The target was a bacterial HIT family protein, with this sequence: MSNCVFCNISEESIINEYKHFFIIRDSSPVTSLHSLVIPKRHIVSYFECNKNEYEEIPLVLHTQKTELKLTDNSITGFNIGMNIGEDAGQTIFHFHIHIIPRRKGDIDNPRGGIRGVIPDKQKY

The starting design was a 65-residue minibinder: SDEDLTLEQRAENVAKLRKGIKWAAEERVPKEEFMERFREKFSPSQLELASELFDVMKDYYDRHQ

Folding the sequences together gives this model.
């Protein structure tokens, strides 16, 4: 997998390492400290995880939430998600979970959150 | 104080805490003893978050040892 950017993560980029996942900062962050949860094994989507990978995800997400709040106490919320398939906007075919910290006032009307993947449907 | 640190410096302190918690879980160091090592590095509110992180990581490592 020498051509996959997530298979060749430099040690300097690794924020945290778990048994089955790395954490890095997104190179094109949506908000400050936008992070990626990336399995060490090259799989394309969440649904290809093995049992041990599935079981570690809750620890990874909870730990990263707490660490981000320790790093920046202005963080008051998160959007956490994944893009699976080209039609959902997946561009790197190595599974990764986005953790996007949110802060008071970072947009005018955040109501709806992830509904904004279809922009006209975010507001309700 | 911790409030004057840059985000990079805070991230470095969090990384040290994470590594320390892993060590403490592997060596079965009591939480109170471990938290004393970090008392002067964090504000009271940060110590509450660090205590939460310890509990989450300890519980995971205890279940998967």
């Amino acid at each position: 997998m020498s051509n996959c950017v997530f298979c060749n993560i430099s040690e300097e980029s690794i924020i945290n390492e778990y048994k089955h996942f790395f954490i890095i900062r997104d190179s094109s962050p949506v908000t400050s400290l936008h992070s990626l949860v990336i399995p060490k094994r090259h799989i394309v989507s969440y649904f290809e995880c093995n049992k041990n990978e599935y079981e570690e995800i809750p620890l990874v997400l909870h730990t990263q939430k707490t660490e981000l709040k320790l790093t920046d106490n202005s963080i008051t919320g998160f959007n956490i998600g994944m893009n699976i398939g080209e039609d959902a906007g997946q561009t790197i075919f190595h599974f990764h979970i986005h953790i996007i910290p949110r802060r008071k006032g970072d947009i005018d009307n955040p109501r709806g959150g992830i509904r904004g993947v279809i922009p006209d449907k975010q507001k309700y | 104080s911790d409030e004057d640190l840059t985000l990079e410096q805070r991230a470095e302190n969090v990384a040290k805490l994470r590594k320390g918690i892993k060590w403490a879980a592997e060596e079965r160091v009591p939480k109170e003893e471990f938290m004393e090592r970090f008392r002067e590095k964090f504000s009271p509110s940060q110590l509450e978050l660090a205590s939460e992180l310890f509990d989450v990581m300890k519980d995971y490592y205890d279940r998967h040892q």

Nothing here rests on a binding measurement; every structure and every outcome is a prediction.

The first step was Glu33Ala, in the binder's second helix, where the glutamate had no lasting contact with the target. The predictions showed essentially no change, and the starting design remained the template. Alanine made no steady contact either, so this position seemed to contribute little.

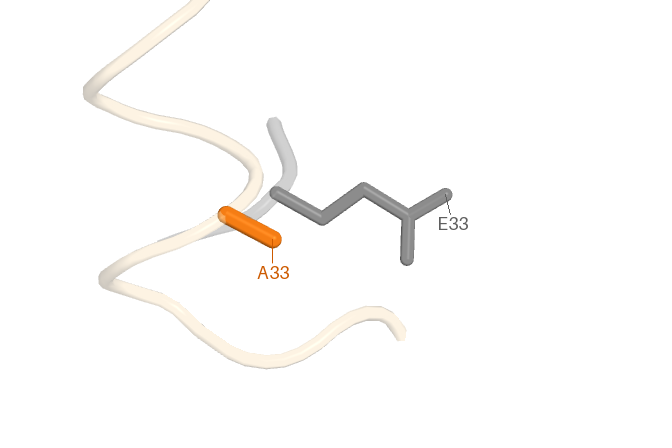
The binder's Glu33Ala swap, with the old side chain gray and the new one orange; target residues, blue in the close-ups, are too distant to appear here. Throughout, dashed lines are the polar contacts of just the one model drawn; the text counts only contacts that most of the models share.

Next came Val14His in the first helix, where the valine packed against the target's Glu67 and Leu70. This was a predicted loss. Histidine only grazed Glu67 and Thr71, and the binder's Leu7 came away from the target's Thr71. A larger, polar ring probably could not settle against the target helix as the compact valine had.

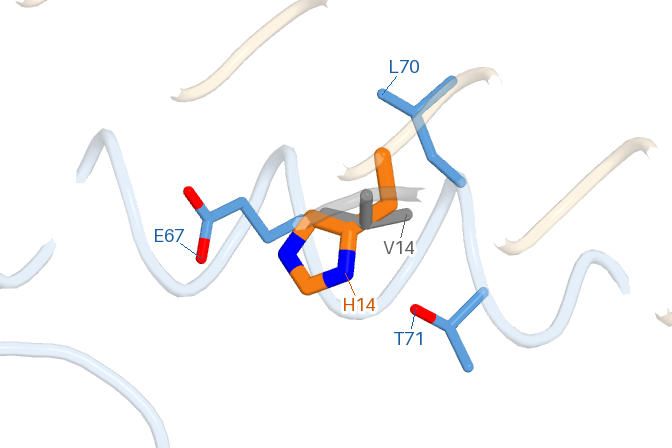
Val14His, beside the target's Glu67, Leu70 and Thr71.

Leu49Ala, in the third helix, shortened a side chain that lay on the target's Lys69 and Leu70. The variant was expected to be a weaker binder. Ala49 made just a backbone hydrogen bond to the target's Thr66. The binder's Leu17 and Phe42 now met Leu70, while its Leu7 and Arg10 lost their packing around the target's Thr71. Removing the leucine's bulk may have let the binder shift at the first helix's expense.

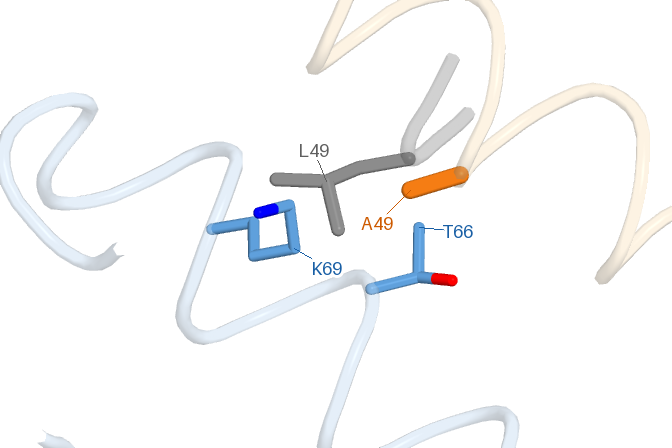
Leu49Ala with the target's Thr66 and Lys69, the old binder superimposed on the new pose.

His64Asn changed the binder's C-terminal loop, where the histidine only brushed the target's Glu55. It brought a predicted gain and became the template. Asparagine was just as peripheral, lightly touching the target's Lys19. Elsewhere, the binder's Leu7 picked up the target's Leu33, and its Tyr60 left the target's Glu56. A small adjustment of the whole pose may have helped, since the contacts at position 64 hardly explained the gain.

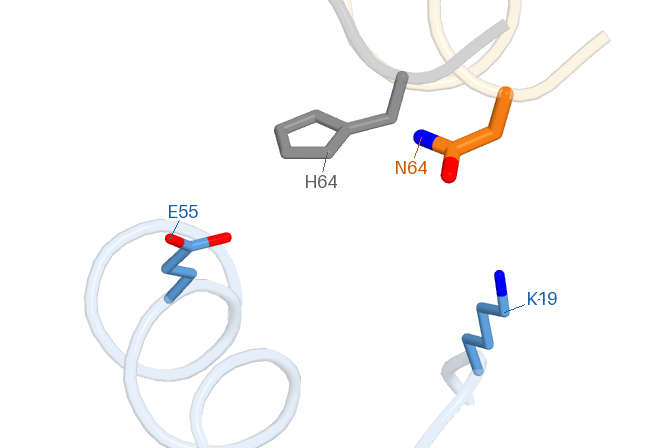
His64Asn, near the target's Lys19 and Glu55.

On that template, Arg10Leu replaced a first-helix arginine that rested on the target's Thr71. A large predicted loss followed. Leucine made only glancing contact with the target's Leu70. The binder's Leu7 lost Leu33 and Asp72, and its Arg18 lost a hydrogen bond to the backbone of the target's Ile15. Arginine's long reach probably helped seat the whole helix in a way the shorter leucine could not.

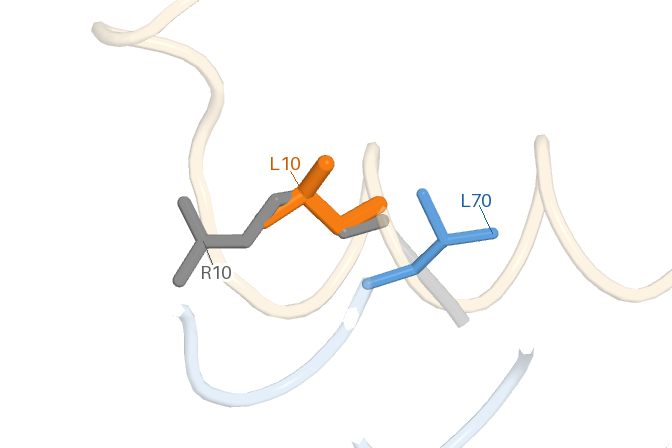
Arg10Leu with the target's Leu70, the old binder overlaid on the new pose.

The following step, Ala50Gln, lengthened a third-helix residue that sat at the fringe of the target's Leu70. Predicted binding stayed about level, and the template was unchanged. Glutamine touched Leu70 just as lightly, suggesting that there was room for a longer side chain here but little for it to do.

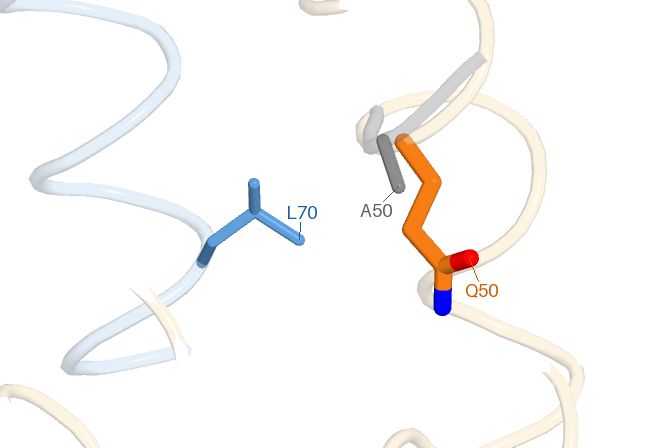
Ala50Gln, next to the target's Leu70.

Leu49Phe returned to the third-helix leucine, which in this template packed on the target's Thr66, Lys69 and Leu70. The result was a predicted loss. Phenylalanine held Lys69 and Leu70 but gave up Thr66, and the binder's nearby Leu53 came off the target's Thr63. Being hydrophobic was apparently not enough, and the flat ring probably fitted this surface less well than leucine's forked tip.

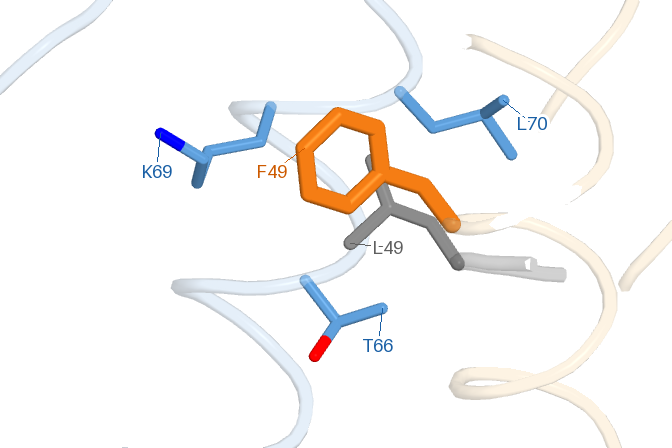
Leu49Phe against the target's Thr66, Lys69 and Leu70.

Leu49Val put a smaller aliphatic residue against the same patch of Thr66, Lys69 and Leu70. This design was expected to be a much weaker binder. Valine kept Thr66 and Leu70 but missed Lys69, and the binder's Glu52 lost its hydrogen bond to Thr66. Reach alone could not explain why it fared worse than alanine. Valine branches close to the backbone and is less comfortable in a helix, which may have added to the cost.

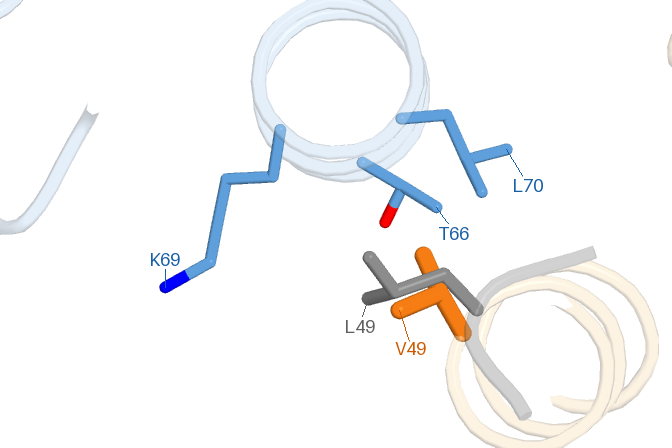
Leu49Val, with Thr66, Lys69 and Leu70 of the target.

Near the start of the first helix, Leu7Pro replaced a leucine nestled among the target's Leu33, Thr71 and Asp72. The swap gave a predicted loss. Proline had no persistent contact with the target, and the binder's Arg18 again lost its bond to the Ile15 backbone. Proline is often tolerated in a helix's first turn, so the likelier problem was that its ring, folded back onto the backbone, could not reach the patch.

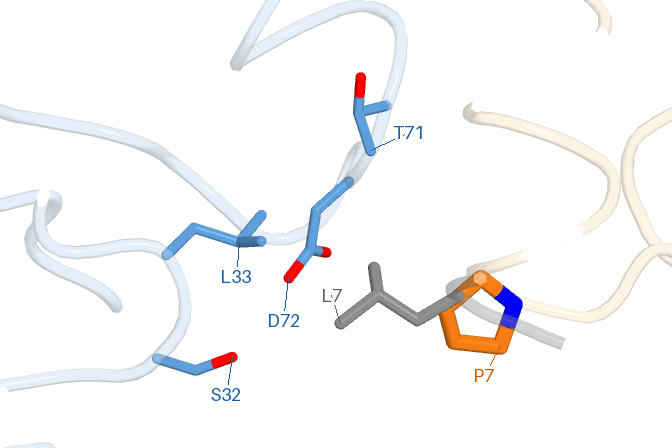
Leu7Pro, facing the target's Ser32, Leu33, Thr71 and Asp72.

Val14Asn placed an amide in the first helix, where valine now packed on the target's Glu67, Leu70 and Thr71. The predicted loss was large. Asparagine still lay against Glu67 and Leu70, and even hydrogen-bonded to Thr71 and the Glu67 backbone. However, the binder's Leu7 lost Leu33 and Asp72, and its Arg18 lost the Ile15 bond. Together with the histidine result, this suggested a site for a compact nonpolar group, where new hydrogen bonds did not repay the cost of taking a polar group out of water.

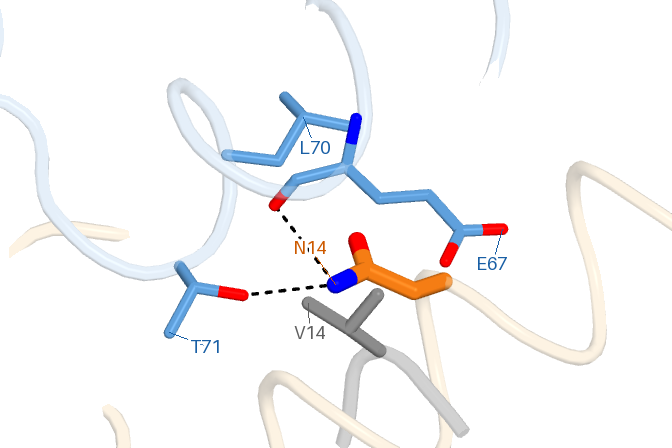
Val14Asn, alongside the target's Glu67, Leu70 and Thr71.

In the third helix, Val56Tyr enlarged a residue that sat on the target's His62 and Thr63. Weaker binding was predicted. Tyrosine kept His62 and traded Thr63 for Leu59, while the binder's Glu52 lost its hydrogen bond to His62 and its Leu49 came off Thr66. The ring was probably too bulky to let the two helices lie together as before.

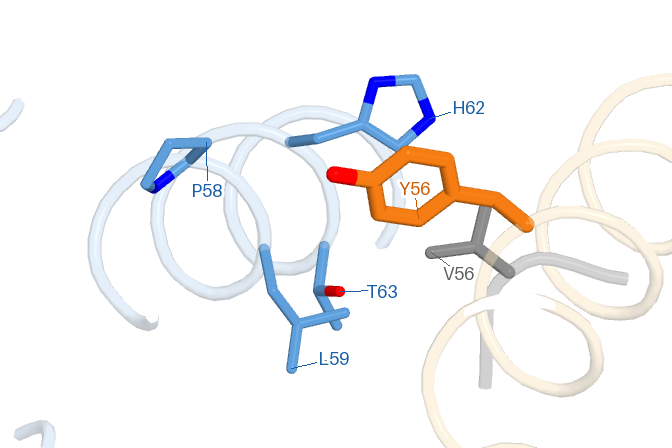
Val56Tyr, with the target's Pro58, Leu59, His62 and Thr63.

Leu7Trp tried a large aromatic in place of the first-helix leucine that touched the target's Leu33, Thr71 and Asp72. It came out as a predicted loss. For all its surface, tryptophan only skimmed Thr71 and Asp72 and no longer packed on Leu33. Taken with proline, this pointed to a patch that needed a side chain of about leucine's size and shape.

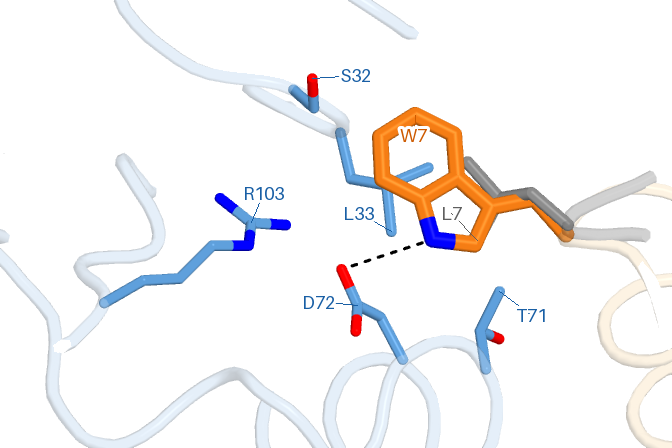
Leu7Trp, near the target's Ser32, Leu33, Thr71, Asp72 and Arg103.

Then came Arg18Asn. This first-helix arginine formed a salt bridge with the target's Glu67, hydrogen-bonded to Asn16 and the backbone of Ile15, and packed on Asn16 and Glu67. The variant was expected to bind far more weakly. Asparagine touched and hydrogen-bonded to Glu67, but the salt bridge and the links to Ile15 and Asn16 were gone, as were the bonds from the binder's Glu52 to His62 and Thr66. Arginine's length and positive charge seemed to tie a target strand and helix to the binder at once, which a short, neutral amide could not do.

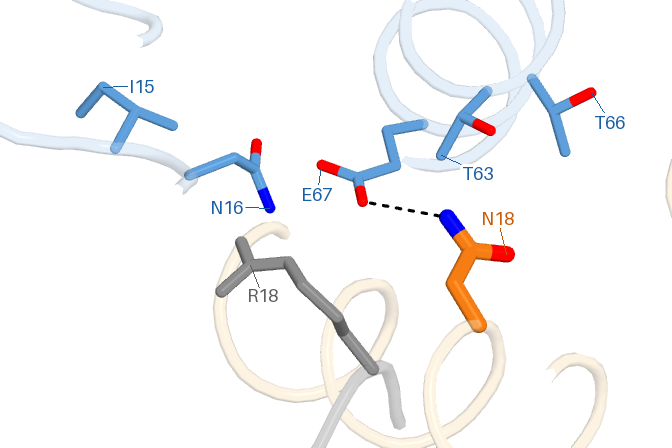
Arg18Asn, among the target's Ile15, Asn16, Thr63, Thr66 and Glu67.

Leu49Glu introduced a charge where the third-helix leucine met the target's Thr66, Lys69 and Leu70. A loss was predicted. Glutamate packed on Lys69 and Leu70 but lost Thr66, and it formed no salt bridge despite the neighboring lysine. The binder probably used Lys69 as a hydrocarbon surface here. With smaller, larger and charged replacements all behind it, leucine appeared to offer the best combination of shape and nonpolar character.

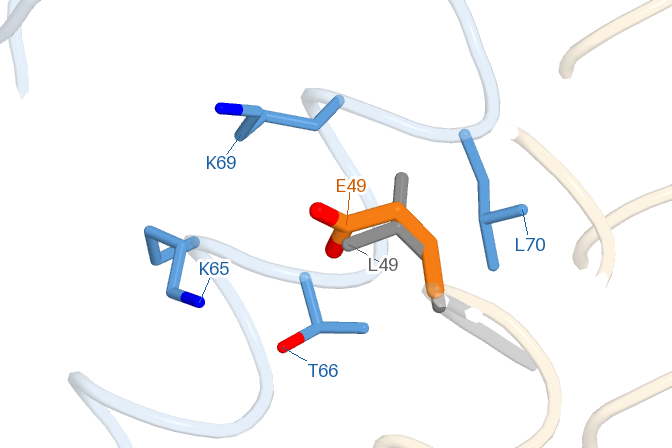
Leu49Glu, by the target's Lys65, Thr66, Lys69 and Leu70.

Asn64Gln extended the C-terminal loop residue that grazed the target's Lys19. The prediction was effectively unchanged, and the template kept its asparagine. Glutamine made the same faint contact, so the exact length of the amide seemed unimportant.

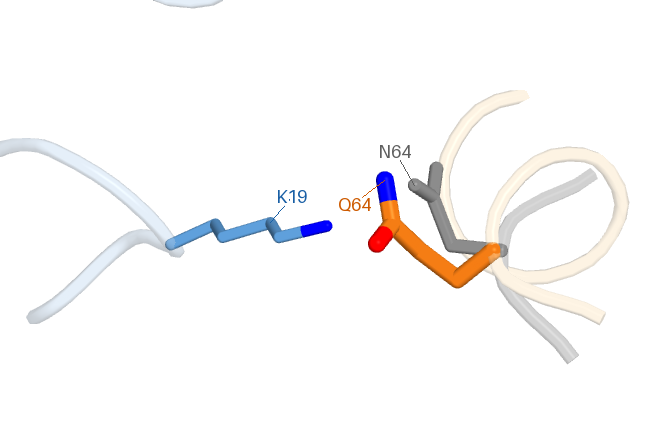
Asn64Gln, close to the target's Lys19.

Lys16Asp reversed a charge on the first helix, at a position with no steady target contact. This design was expected to be a stronger binder and became the new template, carrying Asn64 with it. Aspartate made no steady contact either. The binder's Val56 gained the target's Leu59, while its Glu52 lost the salt bridge to Lys65 and the hydrogen bond to Thr66. These changes did not account for the gain, which may have been an indirect effect on the binder's own helix or charge distribution.

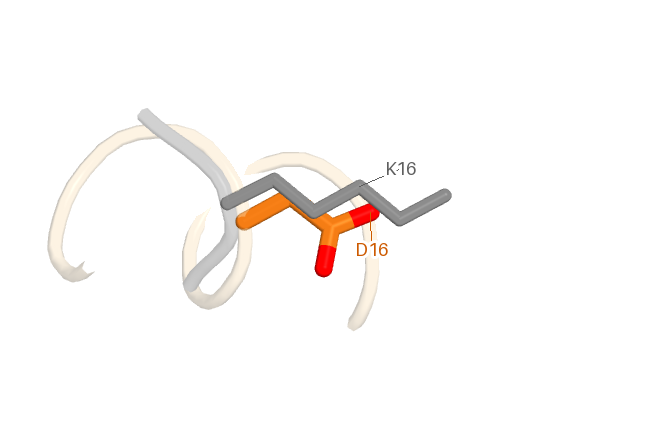
Lys16Asp, with no target residue near enough to be shown.

A turn further along, Lys19Glu reversed the charge of another binder lysine that had no stable contact with the target. The outcome was a predicted loss. Glutamate also stayed clear of the target, although the binder's Glu52 recovered its bonds to Lys65 and Thr66. The contacts left the loss unexplained, but adding negative charge to this helix was evidently no general recipe.

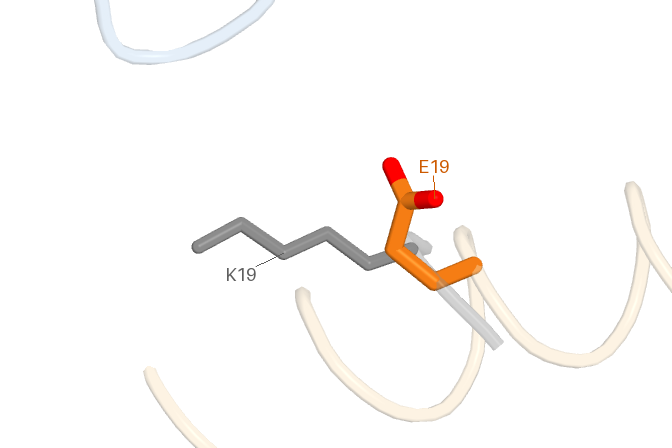
Lys19Glu on the binder, with no target residue in drawing range.

Leu7Pro was then tried on the Asp16 template, where the leucine still packed on the target's Leu33, Thr71 and Asp72. This time the predicted loss was large. Proline once more had no lasting contact, and the return of Glu52's bonds to the target's Lys65 and Thr66 did not compensate. Seeing a loss on both templates strengthened the case that Leu7 anchored this end of the helix.

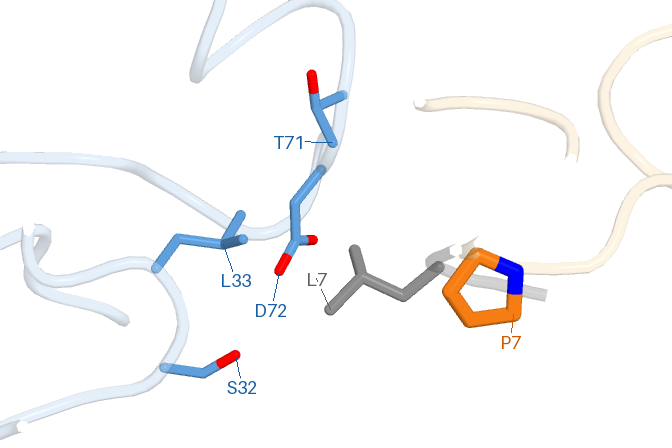
Leu7Pro on the Asp16 template, with the target's Ser32, Leu33, Thr71 and Asp72.

Lys41Asn altered a second-helix lysine that made no consistent contact with the target. It was expected to give a weaker binder. Asparagine made none either; the binder's Val56 moved from the target's Thr63 to His62, and Glu52 again regained Lys65 and Thr66. The contacts offered no clear cause, though asparagine, a poor helix former, may have unsettled the end of the helix beside the binder's Phe42, which lay near the target's Leu70.

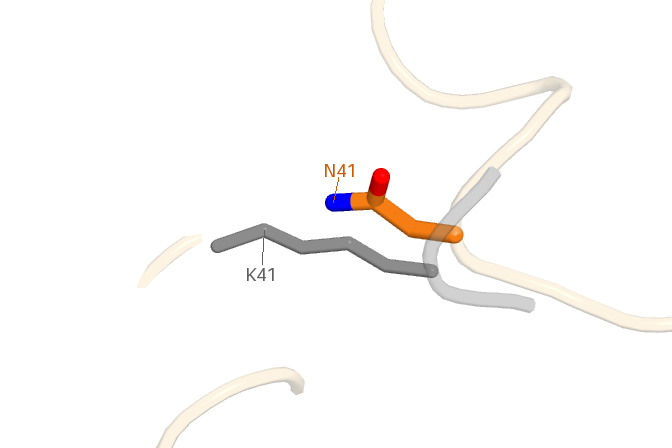
Lys41Asn, too far from the target for any of its residues to be drawn.

The best design overall carried His64Asn and Lys16Asp, and with a confidently predicted interface it was expected to be a much stronger binder than the start: SDEDLTLEQRAENVADLRKGIKWAAEERVPKEEFMERFREKFSPSQLELASELFDVMKDYYDRNQ

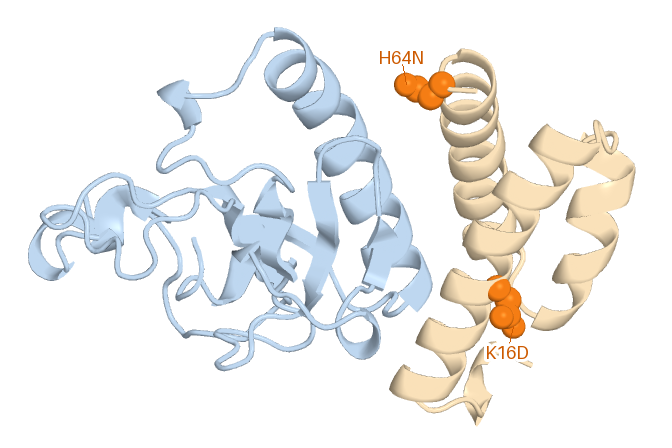
The complete final complex, with the target pale blue, the binder pale orange and the side chains that differ from the start as orange spheres.

The predictions favored a binder that laid its first and third helices against the target helix running from Glu56 to Thr71. On the first helix, they favored leucine at position 7 for the target's Leu33, Thr71 and Asp72, a long arginine at 10 over Thr71, and a compact, nonpolar valine at 14 against Glu67, Leu70 and Thr71. Arginine at 18 paired with Glu67 and reached the Ile15 backbone. On the third helix, they favored leucine at 49 against the target's Thr66 and Leu70, and valine over a bulky ring at 56, by Leu59 and Thr63. The binder's Phe42, Gln46, Glu52, Leu53, Met57 and Tyr60 completed the modelled interface but were never varied.

The swaps to avoid were those that shortened either arginine, put polar groups at 14 or 49, forced aromatic rings into the aliphatic sites, or cut back Leu7 or Leu49. Extra hydrogen bonds and salt bridges did not by themselves mean better predicted binding. Outside the core, the predictions favored an amide at 64 and aspartate at 16, along with keeping the binder's Lys19 and Lys41, for reasons the contacts did not reveal.